User: The target is a SecA DEAD-like N-terminal domain-containing protein from Candidatus Collierbacteria, possibly just one domain of it: MKLSQVSDKIKKLWSQFVSALAKNEINARLKAISTIFPEFRTMLNERMAIDAAAAKADAKERVALLAEIAAIDEKLKGHKDFEEATKLLLAK

The starting binder is a nanobody: QVQLQESGGGLVQPGGSLRLSCAASGTGANVNAMGWYRQAPGKERELVASIFRYAGIIYAESVEGRFTISRDNVKNTLYLQMNSLKPEDTAMYYCRDYYSGSWGQGTQVTVSS

Predicted complex (target, then binder):
């Protein structure tokens, strides 16, 4: 599975999540999100760790790690509250 | 930091079985994204099997059908059940935690008649 087929929306979400964490502006939003989508932050943190591992991996390892990233993205997108959690995360 | 301790290696005859364990400990340790690797003398370390929280399980072609990766999330322990062992499976076996990047010290598996 190519990351690009799932990834444009998730890449944007990912970029905004990393940016919001860096600015320490996200705590109230994460609290609201945890009410409707409790595993959201954990799934994005896991994605961050796997992505970092993939950047340093050899070719065979990277294939396996990218498969997990794709699976995380599918689970995020398939959650019934994903759109609302995304709105809450991206709110100013 | 995450620490990994392998065990369960040993000497076994061709056709035999072994079960390897990898206990994960330390701050933030879990077994959600883990892999088994092996390295025979004079060869590069190669992936044997990976287990992921969402993508499931991936095996090297050479071991598929003979080896089974599994985990126990309560004990924070990763397993590799190795059946129908062959001399070519002889190697030092390592576990790896993909989240922290940590490696274990390895456990030796020797398959010899």
């Amino acid at each position: 599975m190519k990351l690009s087929q799932v990834s444009d929306k998730i890449k944007k979400l990912w970029s905004q999540f990393v940016s919001a964490l860096a600015k320490n502006e996200i705590n109230a939003r994460l609290k609201a999100i945890s009410t409707i989508f409790p595993e959201f932050r954990t799934m994005l943190n896991e994605r961050m760790a796997i992505d970092a591992a993939a950047a340093k991996a050899d070719a065979k390892e990277r294939v396996a790690l990218l498969a997990e990233i794709a699976a995380i993205d599918e689970k995020l997108k398939g959650h019934k509250d994903f759109e609302e959690a995304t709105k809450l995360l991206l709110a100013k | 930091q995450v620490q990994l301790q392998e065990s369960g290696g040993g000497l076994v005859q061709p056709g035999g079985s072994l079960r390897l364990s990898c206990a994960a400990s330390g701050t933030g340790a879990n077994v959600n994204a883990m892999g088994w690797y092996r390295q025979a003398p004079g060869k590069e370390r190669e992936l044997v099997a990976s287990i992921f929280r969402y993508a499931g399980i991936i095996y090297a072609e050479s071991v598929e059908g003979r080896f089974t990766i599994s985990r126990d999330n309560v004990k924070n322990t990763l397993y590799l059940q190795m059946n129908s062992l062959k001399p070519e499976d002889t190697a030092m076996y390592y576990c790896r935690d993909y989240y922290s990047g940590s490696w274990g010290q390895g456990t030796q598996v020797t398959v010899s008649s």

Where do they meet?

Reply: On a helical surface of the target that mixes glutamates with nonpolar side chains. From the binder's CDR2, Phe52 rests against target Ala64, Leu65 and Glu68, Tyr54 lies beside Met43 and Ile72, and Arg53 forms a salt bridge with Glu46. Framework Tyr37 and CDR3 Arg96 engage target Glu61, while CDR3 Tyr99 covers Glu46, Ala49 and Ile50. Numbering is sequential along each chain, not by an antibody scheme. However plausible they seem, all structures and binding effects here are computed, not measured.

User: What does Y54W do in the first trial?

Reply: It performs about level with the start in silico. Like tyrosine, tryptophan contacts target Met43, Glu68, Ala71, Ile72 and Lys75 and keeps a backbone hydrogen bond to Glu68. An added hydrogen bond to Glu46 brings no clear benefit. The position seems to accept either ring, and the start remains the working design.

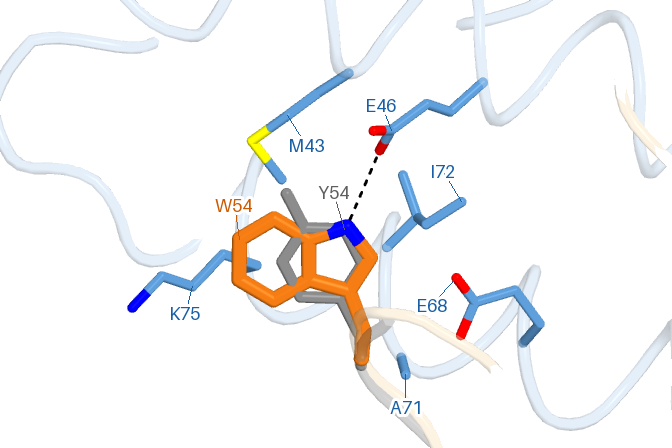
Y54W beside target Met43, Glu46, Glu68 and Ile72, with the old side chain gray, the new one orange and target residues blue. Dashes in these pictures mark polar contacts in a single prediction; the text goes by what most predictions agree on, which may be fewer bonds.

User: And F52V, in the same loop?

Reply: That underperforms badly in silico. Phe52 lies against target Ala64, Leu65 and Glu68, whereas the valine variant cannot be placed reliably. A short, branched side chain probably cannot cover the surface that the ring does.

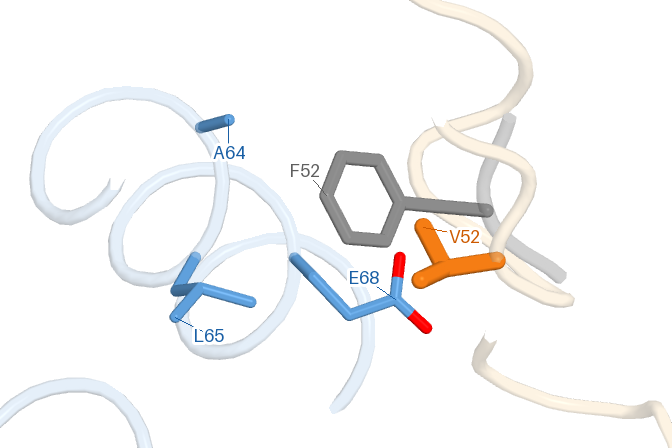
F52V with target Ala64, Leu65 and Glu68.

User: How does R53I fare?

Reply: It outperforms the start in silico and becomes the working design. The salt bridge to target Glu46 goes, and isoleucine only grazes Glu46 and Glu68. However, binder Tyr54 now contacts Glu46 and Tyr99 hydrogen-bonds to it, while Ala55 leaves target Ala67. Removing the long arginine may let the tyrosines reach that glutamate.

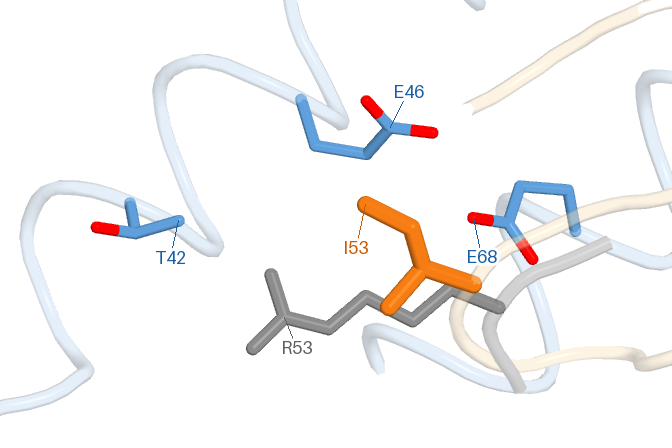
R53I with target Thr42, Glu46 and Glu68.

User: What about I53Y together with Y54L?

Reply: In silico, the pair underperforms the working design by a wide margin, and no dependable binding arrangement emerges. Ile53 has little contact to lose, but Tyr54 spans target Met43, Glu46, Ile72 and their neighbors. Losing that ring could be costly, as could extra bulk at 53; the trial cannot separate the two.

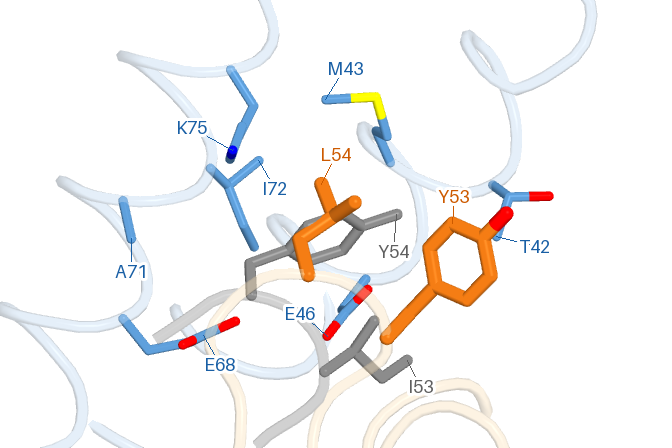
I53Y and Y54L with target Met43, Glu46, Glu68 and Ile72.

User: And F52V with Y54D?

Reply: This combination heavily underperforms in silico, with no trustworthy placement. It removes the Phe52 ring from target Ile50, Ala64, Leu65 and Glu68, and replaces Tyr54 with a negative charge where the ring meets Glu46 and Glu68. Repulsion is plausible, but F52V is already damaging alone, so the aspartate's share is unknown.

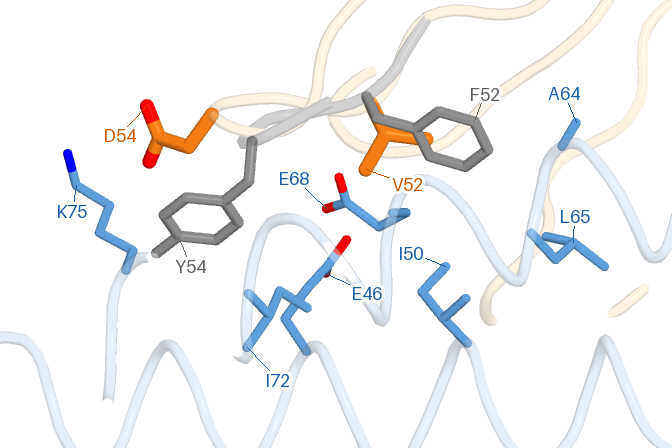
F52V and Y54D, laid onto the earlier design's pose, with target Glu46, Ile50, Leu65, Glu68 and Ile72.

User: What happens with S50G?

Reply: It underperforms severely in silico. Binder Ser50 only brushes target Ala64, yet the glycine variant has no convincing position on the target. So slight a contact does not explain this; glycine's flexibility might unsettle the base of CDR2.

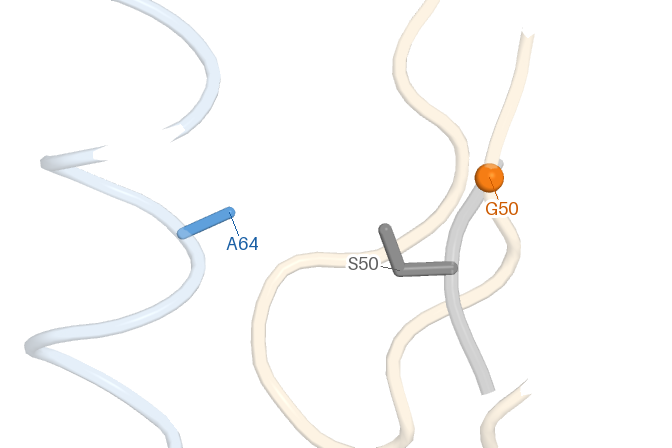
S50G with target Ala64.

User: How about I53N with R96S?

Reply: Together they outperform the working design in silico and take its place. Where Ile53 makes only glancing contacts, Asn53 has a backbone hydrogen bond to target Glu46. Ser96 gives up the arginine's salt bridge to Glu61 and has no lasting contact.

The binder also shifts. Its Leu47 meets target Glu61, Tyr54 reaches Glu39, and Phe52 leaves Ala64, Leu65 and Glu68 and gains Glu46. The gain may come from this new seating, but neither edit can be credited alone.

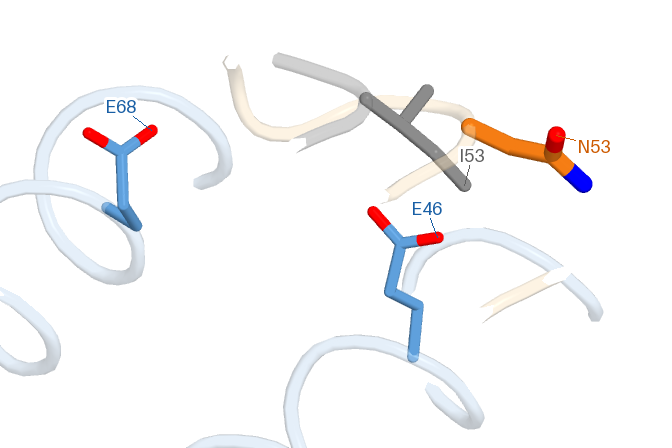
I53N with target Glu46 and Glu68.

User: What does A55I do from there?

Reply: The variant falls far behind, underperforming in silico and lacking a reliable pose. Binder Ala55 makes a backbone hydrogen bond to target Glu46 and nestles against Glu68 and Ile72. A branched side chain probably crowds that close approach.

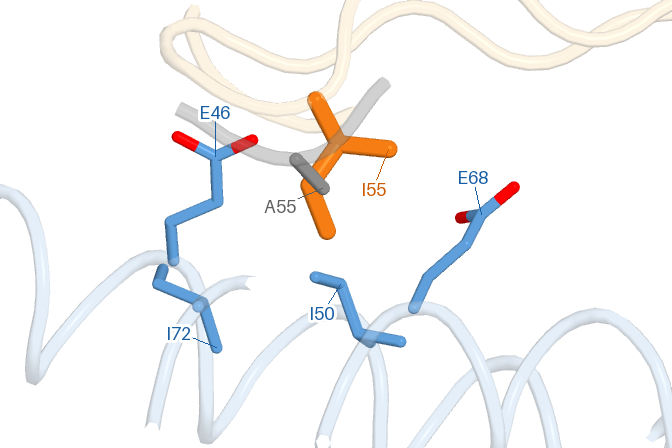
A55I with target Glu46, Ile50, Glu68 and Ile72.

User: And M34A, in CDR1?

Reply: It underperforms in silico. Neither methionine nor alanine touches the target consistently, yet binder Tyr37 moves from target Glu61 to Ala53, Lys56 and Ala57, and Gly56 loses its backbone hydrogen bond to Glu68. The effect appears indirect, perhaps because Met34 supports the nanobody's core and loops.

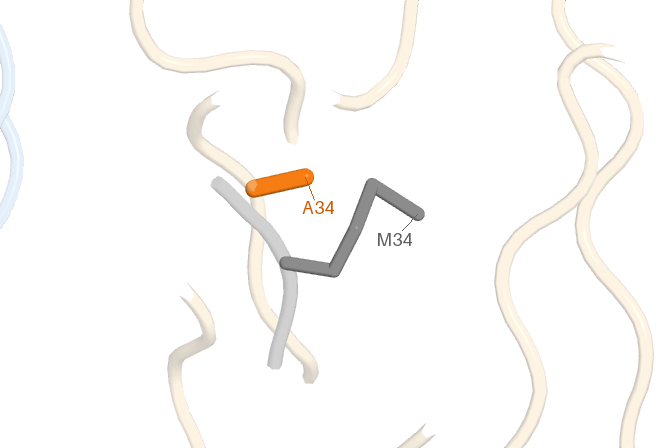
M34A, with no target residue close enough to be drawn.

User: What comes of I58V?

Reply: In silico, it underperforms the working design. Binder Ile58 touches target Ala64, Leu65 and Glu68, while the shorter valine holds no steady contact. The binder shifts: Phe52 trades Glu46 for Ala64 and Glu68, and Tyr37's hydrogen bond and Leu47's contact with Glu61 disappear, although Asn53 gains a hydrogen bond to Glu46. Isoleucine's extra reach may help hold the seating.

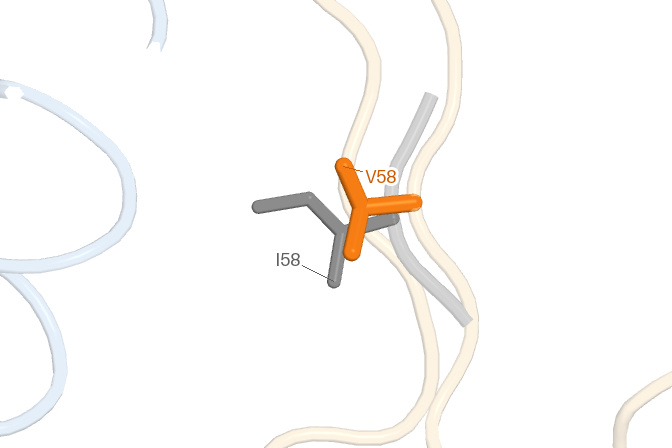
I58V, with the old binder laid onto the new pose and no target residue close enough to be drawn.

User: How does F52R compare?

Reply: It underperforms sharply in silico. Phe52 now rests on target Glu46 and Ile50, and with arginine no credible complex emerges. Although a positive charge might seem suited to the glutamate, the flat nonpolar ring apparently matters more.

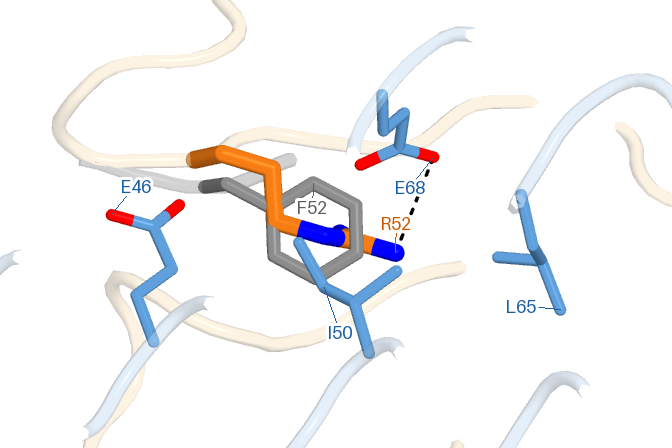
F52R with target Glu46, Ile50, Leu65 and Glu68.

User: And A55M?

Reply: Methionine here underperforms by a large margin in silico, leaving the binder's placement uncertain. It is more flexible than isoleucine, yet neither substitutes for alanine. That suggests size is the problem, with little room beside target Glu68 and Ile72 while the backbone bonds to Glu46.

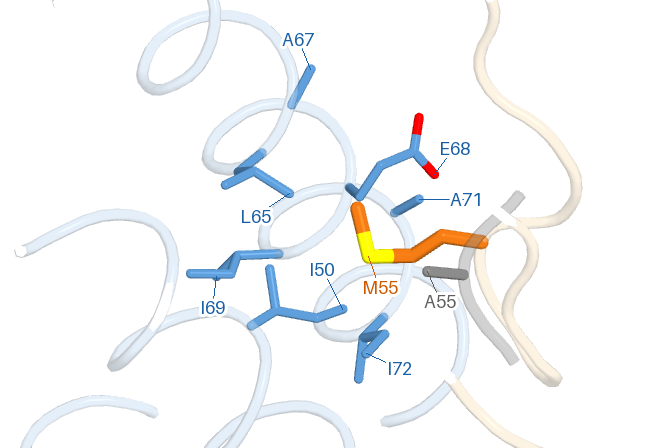
A55M, laid onto the earlier design's pose, with target Ile50, Leu65, Glu68 and Ile72.

User: What does G56S do?

Reply: G56S outperforms the working design in silico and is carried forward. Serine keeps glycine's backbone hydrogen bond to target Glu68 and adds one from its side chain. A small hydroxyl is a good partner for a carboxylate, so it plausibly reinforces an existing contact without crowding the loop.

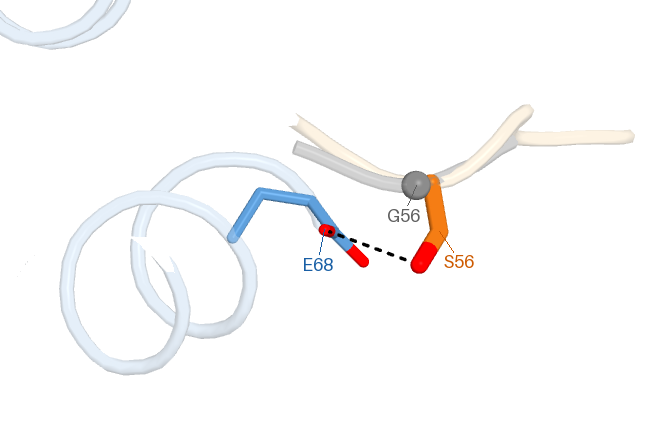
G56S with target Glu68.

User: What about Y99K, in CDR3?

Reply: It markedly underperforms in silico. Tyr99 lies along target Asn45, Glu46 and Ala49 and hydrogen-bonds to the backbone of Glu46. Lysine only skims Ala49 and forms no salt bridge. Binder Tyr98 picks up Ala49, but this apparently cannot replace the lost ring and hydrogen bond.

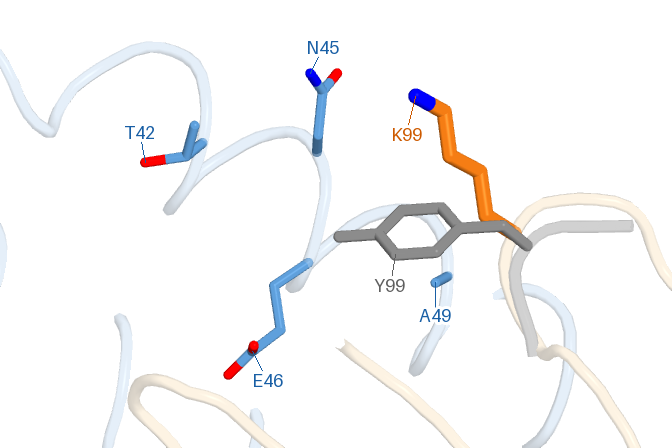
Y99K with target Thr42, Asn45, Glu46 and Ala49.

User: And Y54N?

Reply: Asparagine leaves the binder underperforming drastically in silico, without a dependable pose. Tyr54 now covers target Glu39, Thr42, Met43 and Glu46, hydrogen-bonds to Thr42, and makes backbone hydrogen bonds to Glu46 and Lys75. Asparagine can hydrogen-bond but offers far less surface. Given that tryptophan is tolerated in the starting design, a large aromatic ring is probably what counts.

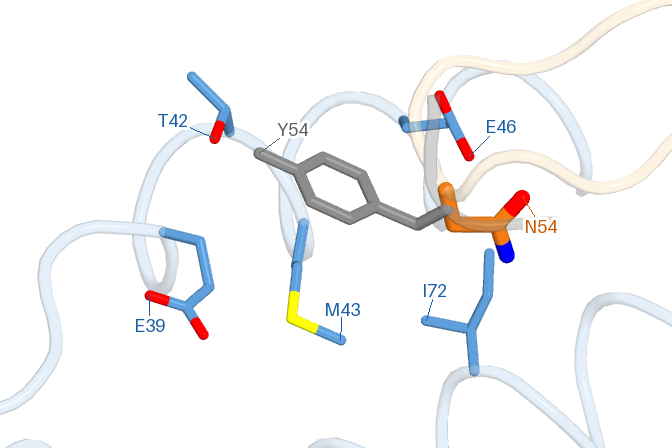
Y54N, laid onto the earlier design's pose, with target Glu39, Thr42, Met43 and Glu46.

User: How do F52L and N53D fare together?

Reply: They underperform steeply in silico, and the variant cannot be positioned with confidence. Leucine removes the ring that meets target Glu46 and Ile50, while aspartate brings a negative charge to a position whose backbone bonds to Glu46. Either change could be responsible, or both.

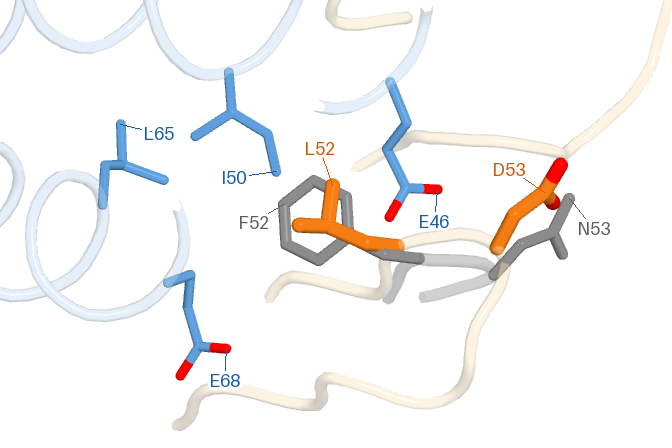
F52L and N53D, laid onto the earlier design's pose, with target Glu46, Ile50, Leu65 and Glu68.

User: And Y98R with Y99V?

Reply: In silico this pair greatly underperforms, giving no reliable arrangement. Binder Tyr98 normally touches target Ala53, and Tyr99 covers Asn45, Glu46 and Ala49. Losing Tyr99 could be enough, judging from Y99K, so the trial says little about position 98 alone.

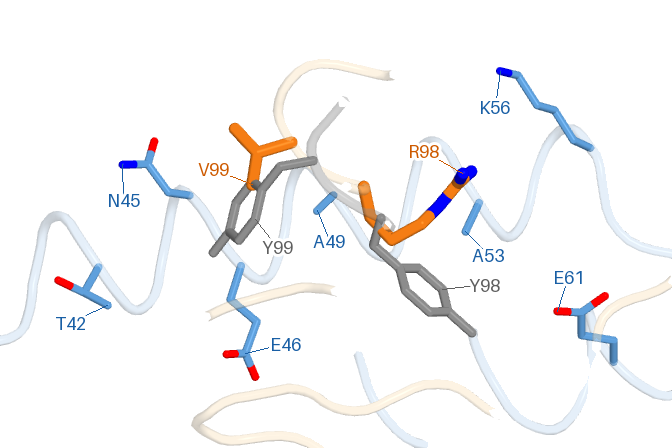
Y98R and Y99V with target Asn45, Glu46, Ala49 and Ala53.

User: What does F52M do?

Reply: It underperforms the working design by far in silico. Methionine is nonpolar and fairly large, yet the phenylalanine's fit against target Glu46 and Ile50 gives way to an uncertain placement. Taken with valine and arginine, this suggests the position needs a rigid, flat ring, and that hydrophobicity alone is insufficient.

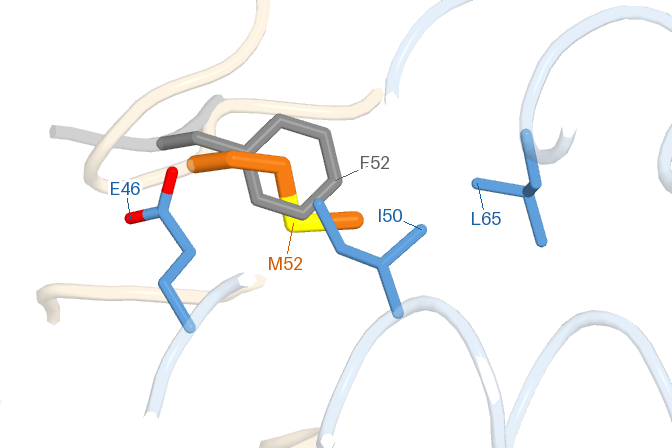
F52M, laid onto the earlier design's pose, with target Glu46, Ile50 and Leu65.

User: Which design comes out best overall?

Reply: The one carrying R53N, G56S and R96S relative to the start. It far outperforms the start in silico, though its predicted interface is only moderately confident.

Its sequence is: QVQLQESGGGLVQPGGSLRLSCAASGTGANVNAMGWYRQAPGKERELVASIFNYASIIYAESVEGRFTISRDNVKNTLYLQMNSLKPEDTAMYYCSDYYSGSWGQGTQVTVSS

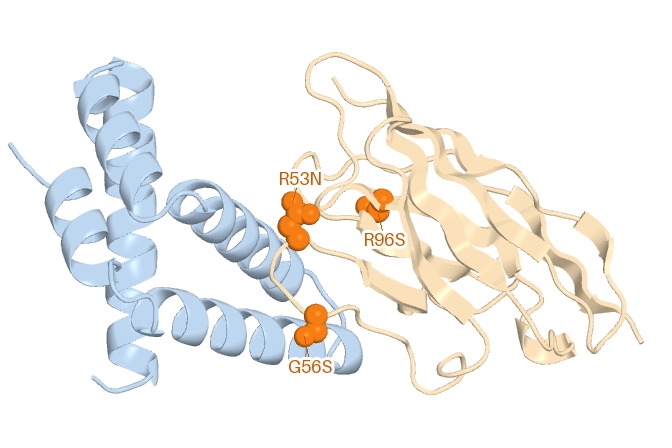
The whole final complex, with the target pale blue, the binder pale orange and the side chains that differ from the start as orange spheres.

User: So what does this target want from a binder?

Reply: The predictions favor aromatic rings against its helices: binder Phe52 on target Glu46 and Ile50, Tyr54 across Glu39, Thr42 and Met43, and Tyr99 along Asn45, Glu46 and Ala49. Tryptophan at 54 is tolerated in the starting design.

They also favor neutral hydrogen-bonding partners for the glutamates. The backbone of binder residues 53 to 55 meets target Glu46, Ser56 engages Glu68, and Tyr37 engages Glu61. Asn53 and Ser96 are favored as a pair, and neither starting salt bridge appears necessary.

Position 55 seems to need a side chain as small as alanine, and position 58 the reach of isoleucine toward target Ala64 and Glu68. Binder Met34 and Ser50 are best kept despite little direct contact. The predictions argue against removing the key rings, adding bulk at 55, or trading a ring for a positive charge simply because the surface is acidic.